# Substitutions in a minibinder against a DUF192 domain protein

A tryptophan, set in a loop between a phenylalanine and a methionine, is the most distinctive residue of this site. The target is a DUF192 domain-containing protein from Methylacidiphilum caldifontis, and the binder is a 71-residue minibinder. All structures and binding outcomes here are computed, not measured.

Target sequence: MLIIFIFFFPWLIKGEESVRTVTLVGKLPYQRLLAEVVWKSEDLRRGLMYREKLPEDRGMLFVLPYEQKAVFWMKNTRIPLSIAFMDKTGMILEIYSMKPFDLTPLPSRSSSVKFALEVNEGWFQRHKITAGDQLNPLDISWDKLLNLLTSN

Starting binder: MEYIIKDLKYKGKIYELKVRKIAQTEDNIFFIVIDPDTNEDTETILGISREDGKIKVYLFDPGGVLLKEFE

Structure prediction before any mutation:
Amino acid sequence: MLIIFIFFFPWLIKGEESVRTVTLVGKLPYQRLLAEVVWKSEDLRRGLMYREKLPEDRGMLFVLPYEQKAVFWMKNTRIPLSIAFMDKTGMILEIYSMKPFDLTPLPSRSSSVKFALEVNEGWFQRHKITAGDQLNPLDISWDKLLNLLTSN
Amino acid sequence: MEYIIKDLKYKGKIYELKVRKIAQTEDNIFFIVIDPDTNEDTETILGISREDGKIKVYLFDPGGVLLKEFE
């Protein structure tokens, strides 16, 4: 008799294509995170809103439509978060903490932000990750990942 | 308190936005854009930032995507 444990996959909700995750890795073995990937306008807007918790090894990778100055806030977001603003090569430019429900917009200083990565508050510090460090997808290049998102 | 921000230039056009101040930091003032017909807050943010001795004015849509950088 085969016992199948079904791990929860992100489901499409109402025809959205939000099932993608990516493992992000740094230089050290413990610098590892399974991130949900969001790139469509509605998913970028929602982010981690309404979530009750975020597992320590999970995060959300926001893929912006182009390199830009980015702004984020904690509207309807109860999970304490840290955010990294990253350029198109996966280099971390800036890291900030964000307080639950804080409506104060947090703009990047850089105009070259392609990605934002939200994680549990303090996650970057606990994993020895600072500005100037690199995160990359496991087993795929950034360019290839981006092509998959735009190809459907 | 609501404001009308005038003379916002973008790609040869001039915009006016009705806004409410929602936050101020050391280098930034943020406003939420108000729908002038319903008088309800939208999710669009107008940011006025001091950067490298210059004043920059930005408009962001829901999700934090830059819509316009005003001239």

The binder's strands rest against target W73, P105 and P107 and the stretch from K69 to V71. Its loops add salt bridges and backbone hydrogen bonds. Each mutant is built on the baseline, the best design so far, and compared with it.

## 1. P62R

After P62R, predicted affinity is lower. Binder P62 is a loop residue that only grazes target R45, and the mutant has no reliable pose. Arginine may be repelled by R45, or the loop may need proline's rigidity.

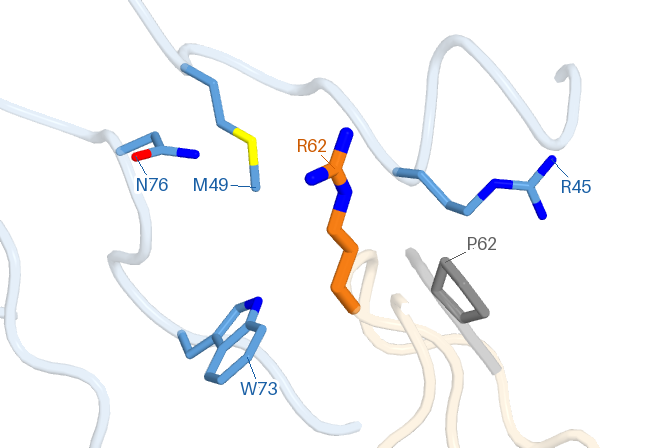
P62R near target R45, M49, W73 and N76, with the old side chain gray, the new one orange and target residues blue. In every panel, a dashed line is a polar contact in that particular model; the text counts only contacts that most of the models share.

## 2. I22V/F30N/E43R/F60L

The I22V/F30N/E43R/F60L form is predicted to grip the target far less tightly, and its placement is uncertain. In the baseline, binder I22 and F30 cover target P105, F30 also meets P107, and F60 lies along K69, A70 and V71. All three shrink, while E43R puts a positive charge where glutamate paired with target K75. Any of these could contribute.

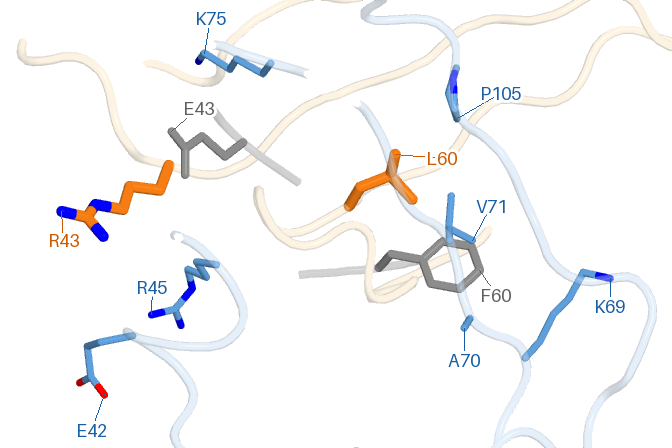
F60L and E43R with target E42, R45, K69, A70, V71, K75 and P105.

## 3. F30I/F60H/G63Y/G64D

F30I/F60H/G63Y/G64D is expected to lower affinity sharply, and no dependable complex emerges. Both phenylalanines lose their large nonpolar rings. The binder's loop glycines, which skim target V71 and its surroundings, acquire bulk or charge. Lost packing and a disturbed loop are both plausible causes.

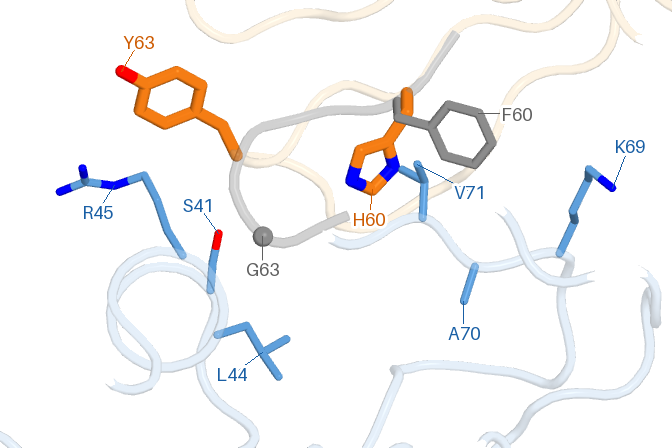
G63Y and F60H, laid onto the baseline's pose, with target S41, L44, R45, K69, A70 and V71.

## 4. A23F/S49E/P62A/L66Y

Predicted affinity after A23F/S49E/P62A/L66Y stands below the baseline's. Binder A23 sits against target T104, where phenylalanine may not fit, and binder L66 rests on target Q68. S49 and P62 only brush target K69 and R45, respectively. With the mutant's pose unresolved, no single cause can be assigned.

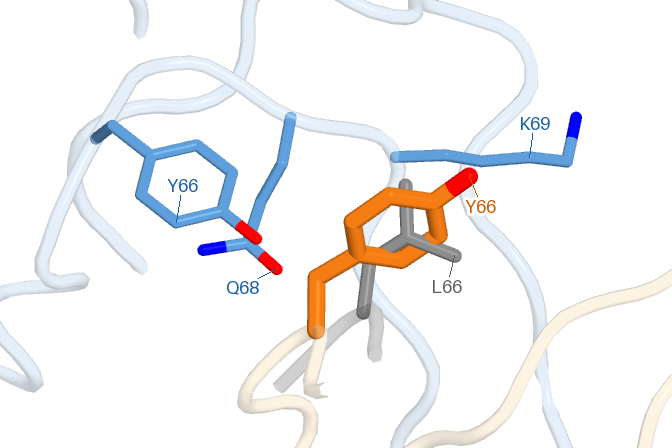
L66Y with target Y66, Q68 and K69.

## 5. F30L/I45F/Y58F/L66V

Set against the baseline, F30L/I45F/Y58F/L66V is computed to bind worse and cannot be placed with confidence. Binder I45 normally touches target W73 and P105, sharing the proline with F30. Y58 loses its hydroxyl near target K69, and L66 shortens beside target Q68. All the replacements are hydrophobic, which suggests that shape matters as well as nonpolar character.

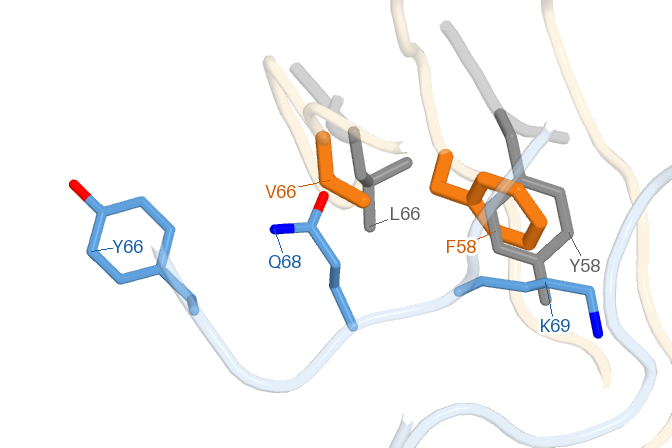
L66V and Y58F with target Y66, Q68 and K69.

## 6. I32M/E43R/S49Y/F60L

I32M/E43R/S49Y/F60L is expected to weaken the complex, again leaving no trustworthy pose. Binder I32, which meets target W73, becomes more flexible, and S49 grows bulky near target K69. E43R and F60L recur from mutant 2, so the reversed charge and lost ring are suspects, though neither is isolated.

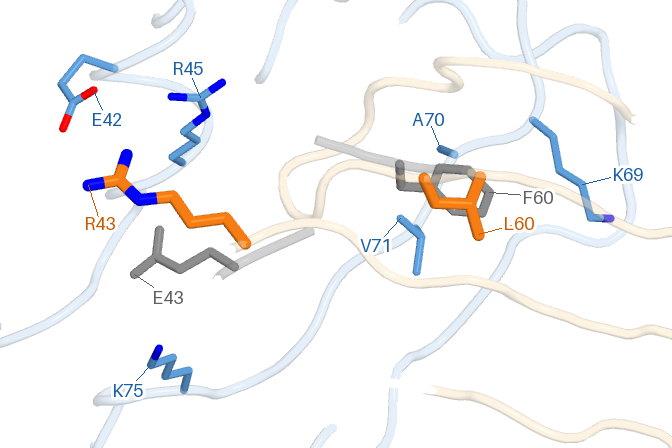
F60L and E43R with target E42, R45, K69, A70, V71 and K75.

## 7. L66V

After L66V, predicted affinity is about the same, and the baseline stays. Valine keeps this loop position's backbone hydrogen bonds to target Y66 and Q68, while its packing shifts from Q68 to K69. Binder F60 loses contact with target K69 and A70. Main-chain bonding probably explains the tolerance, and L66V alone seems unlikely to account for mutant 5.

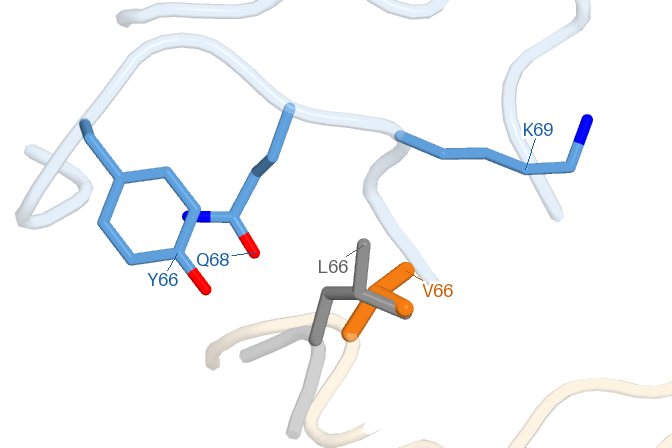
L66V with target Y66, Q68 and K69.

## 8. E43Q

The E43Q form is modelled to grip about as tightly as the baseline and is not carried forward. Glutamine gives up the salt bridge to target K75 and makes only glancing contact with target R45. The bridge appears dispensable, perhaps because water competes for both charges.

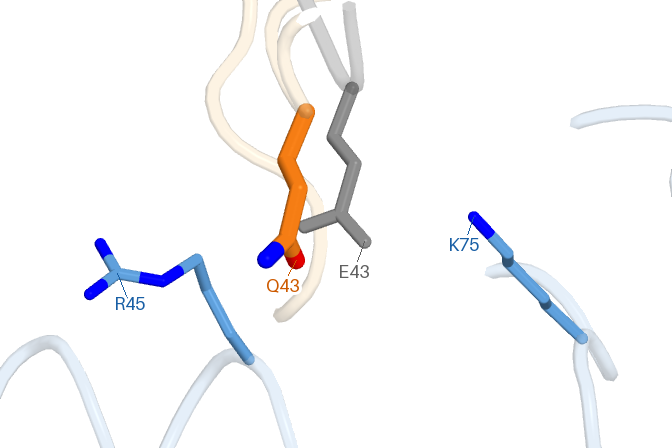
E43Q with target R45 and K75.

## 9. F30I

F30I is expected to lower affinity, and this substitution alone leaves the pose in doubt. The phenylalanine on binder strand 4 spans target P105 and P107. Aromatic faces stack well on proline rings, and a shorter, branched isoleucine probably cannot cover the same surface. Losing that ring may also contribute to mutants 2, 3 and 5.

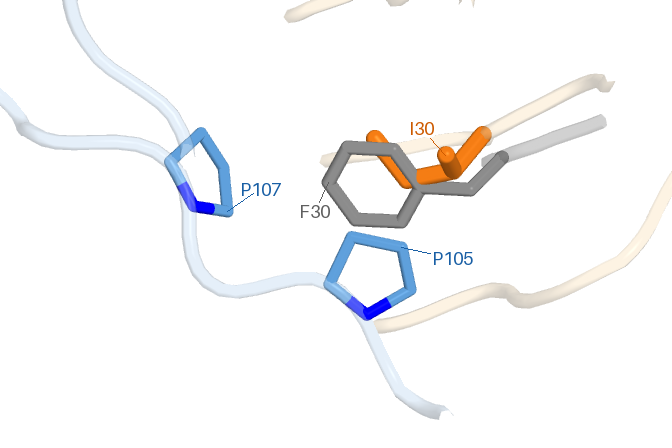
F30I with target P105 and P107.

## 10. E43K/G64A

Predicted affinity after E43K/G64A falls below the baseline's, with no settled binding mode. Lysine replaces the partner of target K75, and alanine adds a methyl group where glycine skims target Q68, A70 and V71. Since neutral glutamine is tolerated at binder position 43, repulsion is a likelier problem than the lost bridge, although G64A may also play a part.

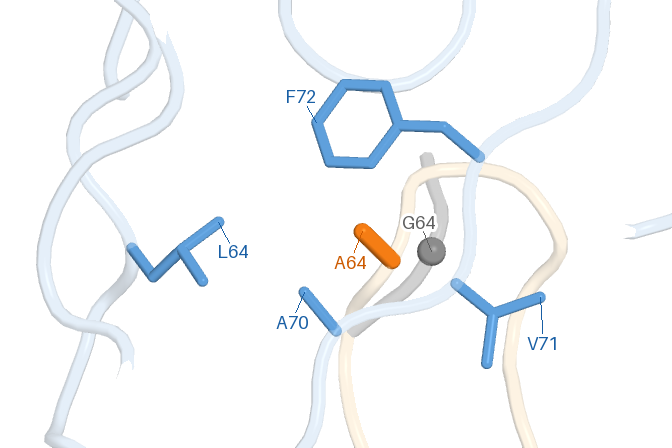
G64A with target L64, A70, V71 and F72.

## 11. G47L

G47L is computed to bind better and becomes the baseline. Glycine on binder strand 5 has no steady target contact, whereas leucine packs against target K69, whose long side chain offers nonpolar surface. Binder G64 gains a backbone hydrogen bond to target Q68, while I45 loses contact with target W73. Leucine plausibly fills a gap, and it also suits a strand better than glycine.

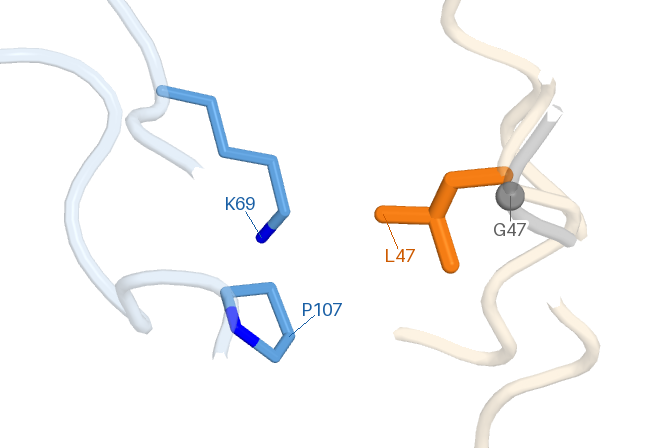
G47L with target K69 and P107.

## 12. E26K/N39G/L67I/E69Q

E26K/N39G/L67I/E69Q is expected to strengthen the complex, and all four substitutions are carried forward. Binder position 67 grazes target Y66 before and after, and the others have no steady contact. Elsewhere, binder E43 and I45 gain packing on target W73, L47 moves from target K69 to P107, and G64 loses its bond to target Q68. The benefit appears indirect and cannot be credited to one substitution.

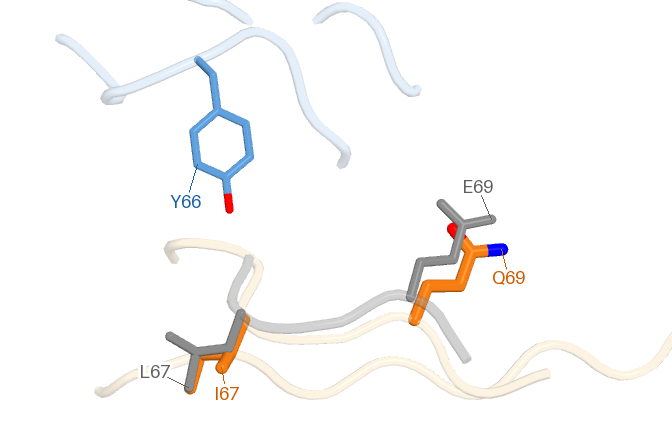
L67I and E69Q with target Y66.

## 13. T44Y

After T44Y, predicted affinity is higher, and this mutant becomes the baseline. Neither threonine nor tyrosine at this binder loop position makes steady contact with the target, so the contacts do not explain the gain. Tyrosine might support the segment carrying its neighbors E43 and I45.

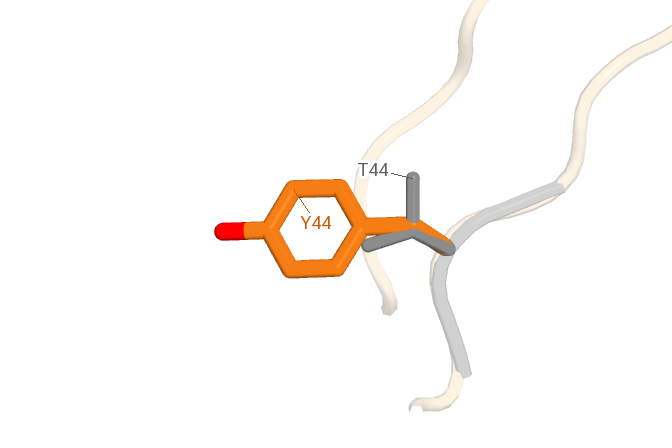
T44Y, with no target residue close enough to be drawn.

## 14. E2K/D41E/L47M/V57T

The E2K/D41E/L47M/V57T form is predicted to grip more tightly and takes over as the baseline. Leucine at binder position 47 touches target P107, while the longer, flexible methionine reaches K69 as well. Binder G64 recovers its backbone bond to target Q68. The other substituted positions have no steady contact, making L47M the most direct explanation, though it is not tested alone.

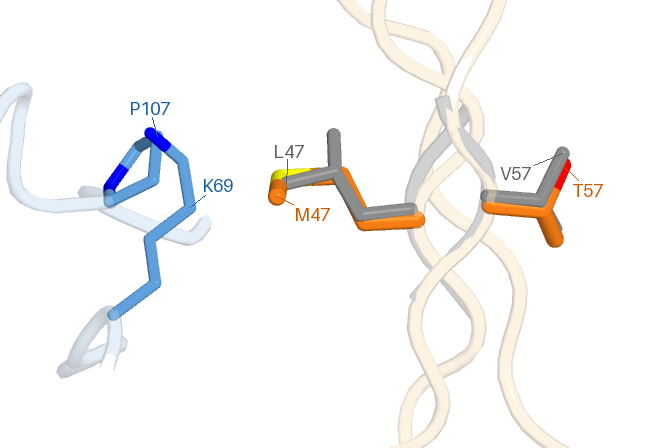
L47M and V57T with target K69 and P107.

## 15. F30W

F30W is expected to lower affinity greatly, and the baseline stays. Tryptophan retains target P105 and P107 and adds V71, but binder I22 and I32 both lose their packing on target W73. The larger ring system seems to disturb the surrounding fit. Together with F30I, this suggests that the position needs phenylalanine's particular size and shape.

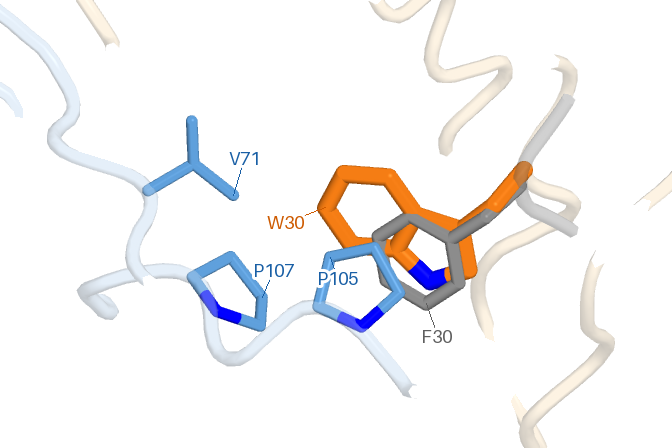
F30W with target V71, P105 and P107.

## 16. E51M/G64H

Predicted affinity after E51M/G64H stands above the baseline's, and both substitutions are kept. Methionine trades binder E51's salt bridge with target K69 for packing on target P107. Histidine keeps the backbone bond to target Q68, hydrogen bonds to the backbones of target L44 and V71, and packs against target F72. Its ring can donate and accept hydrogen bonds, which may suit it to a spot where alanine and aspartate appear only in weaker mutants.

Binder M47 shifts from target K69 to V71, while F60 picks up K69 and E43 packs on target R45. The two substitutions are not separated, so their shares of the gain are unknown.

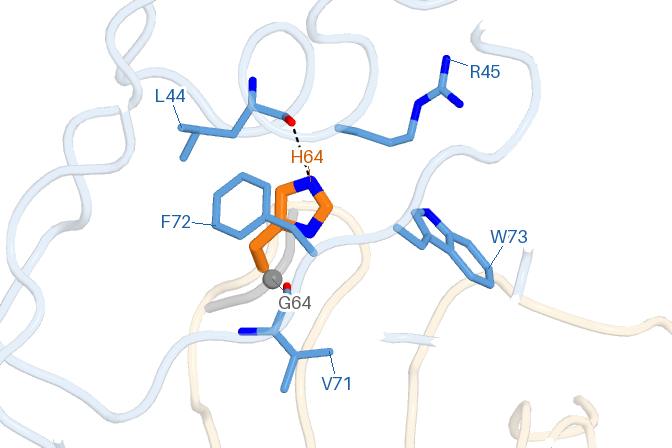
G64H with target L44, R45, V71, F72 and W73.

## What the predictions favor

Mutant 16 is the best design overall. It is predicted to bind far better than the start, with a confidently modelled interface.

Final binder: MKYIIKDLKYKGKIYELKVRKIAQTKDNIFFIVIDPDTGEETEYILMISRMDGKIKTYLFDPGHVLIKQFE

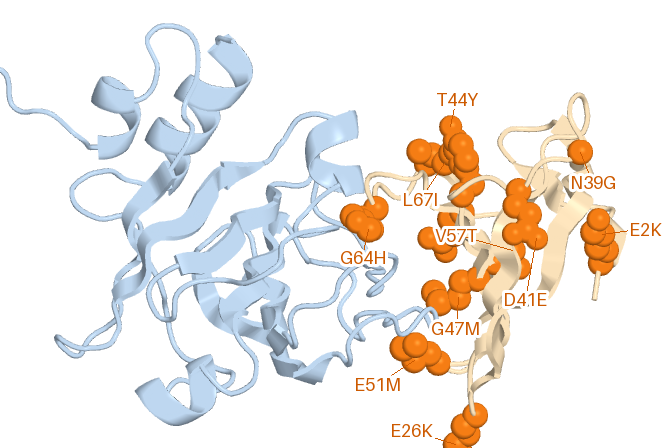
The whole final complex, with the target pale blue, the binder pale orange and side chains that differ from the start as orange spheres.

The predictions favor a closely fitted nonpolar surface over target W73, P105 and P107. Binder F30 covers the prolines, I22, I32 and I45 meet the tryptophan, and small A23 sits against target T104. A sizeable hydrophobic side chain at binder position 47 helps, and methionines at 47 and 51 extend coverage of P107.

Along target K69 to V71, the best design retains binder Y58 and F60, with D52 forming a salt bridge to K69. In the adjoining binder loop, P62 meets target R45, H64 bonds to the target backbone, and V65 rests on target P65 and Y66. Binder position 66 bonds through its main chain and accepts leucine or valine. Binder E43 pairs with target R45 and K75, although glutamine serves about as well in the starting design.

The clearest substitutions to avoid are isoleucine or tryptophan at binder position 30 and arginine at 62. Positive charge at 43 and replacements for F60 also look unfavorable, but that evidence comes only from combined mutants.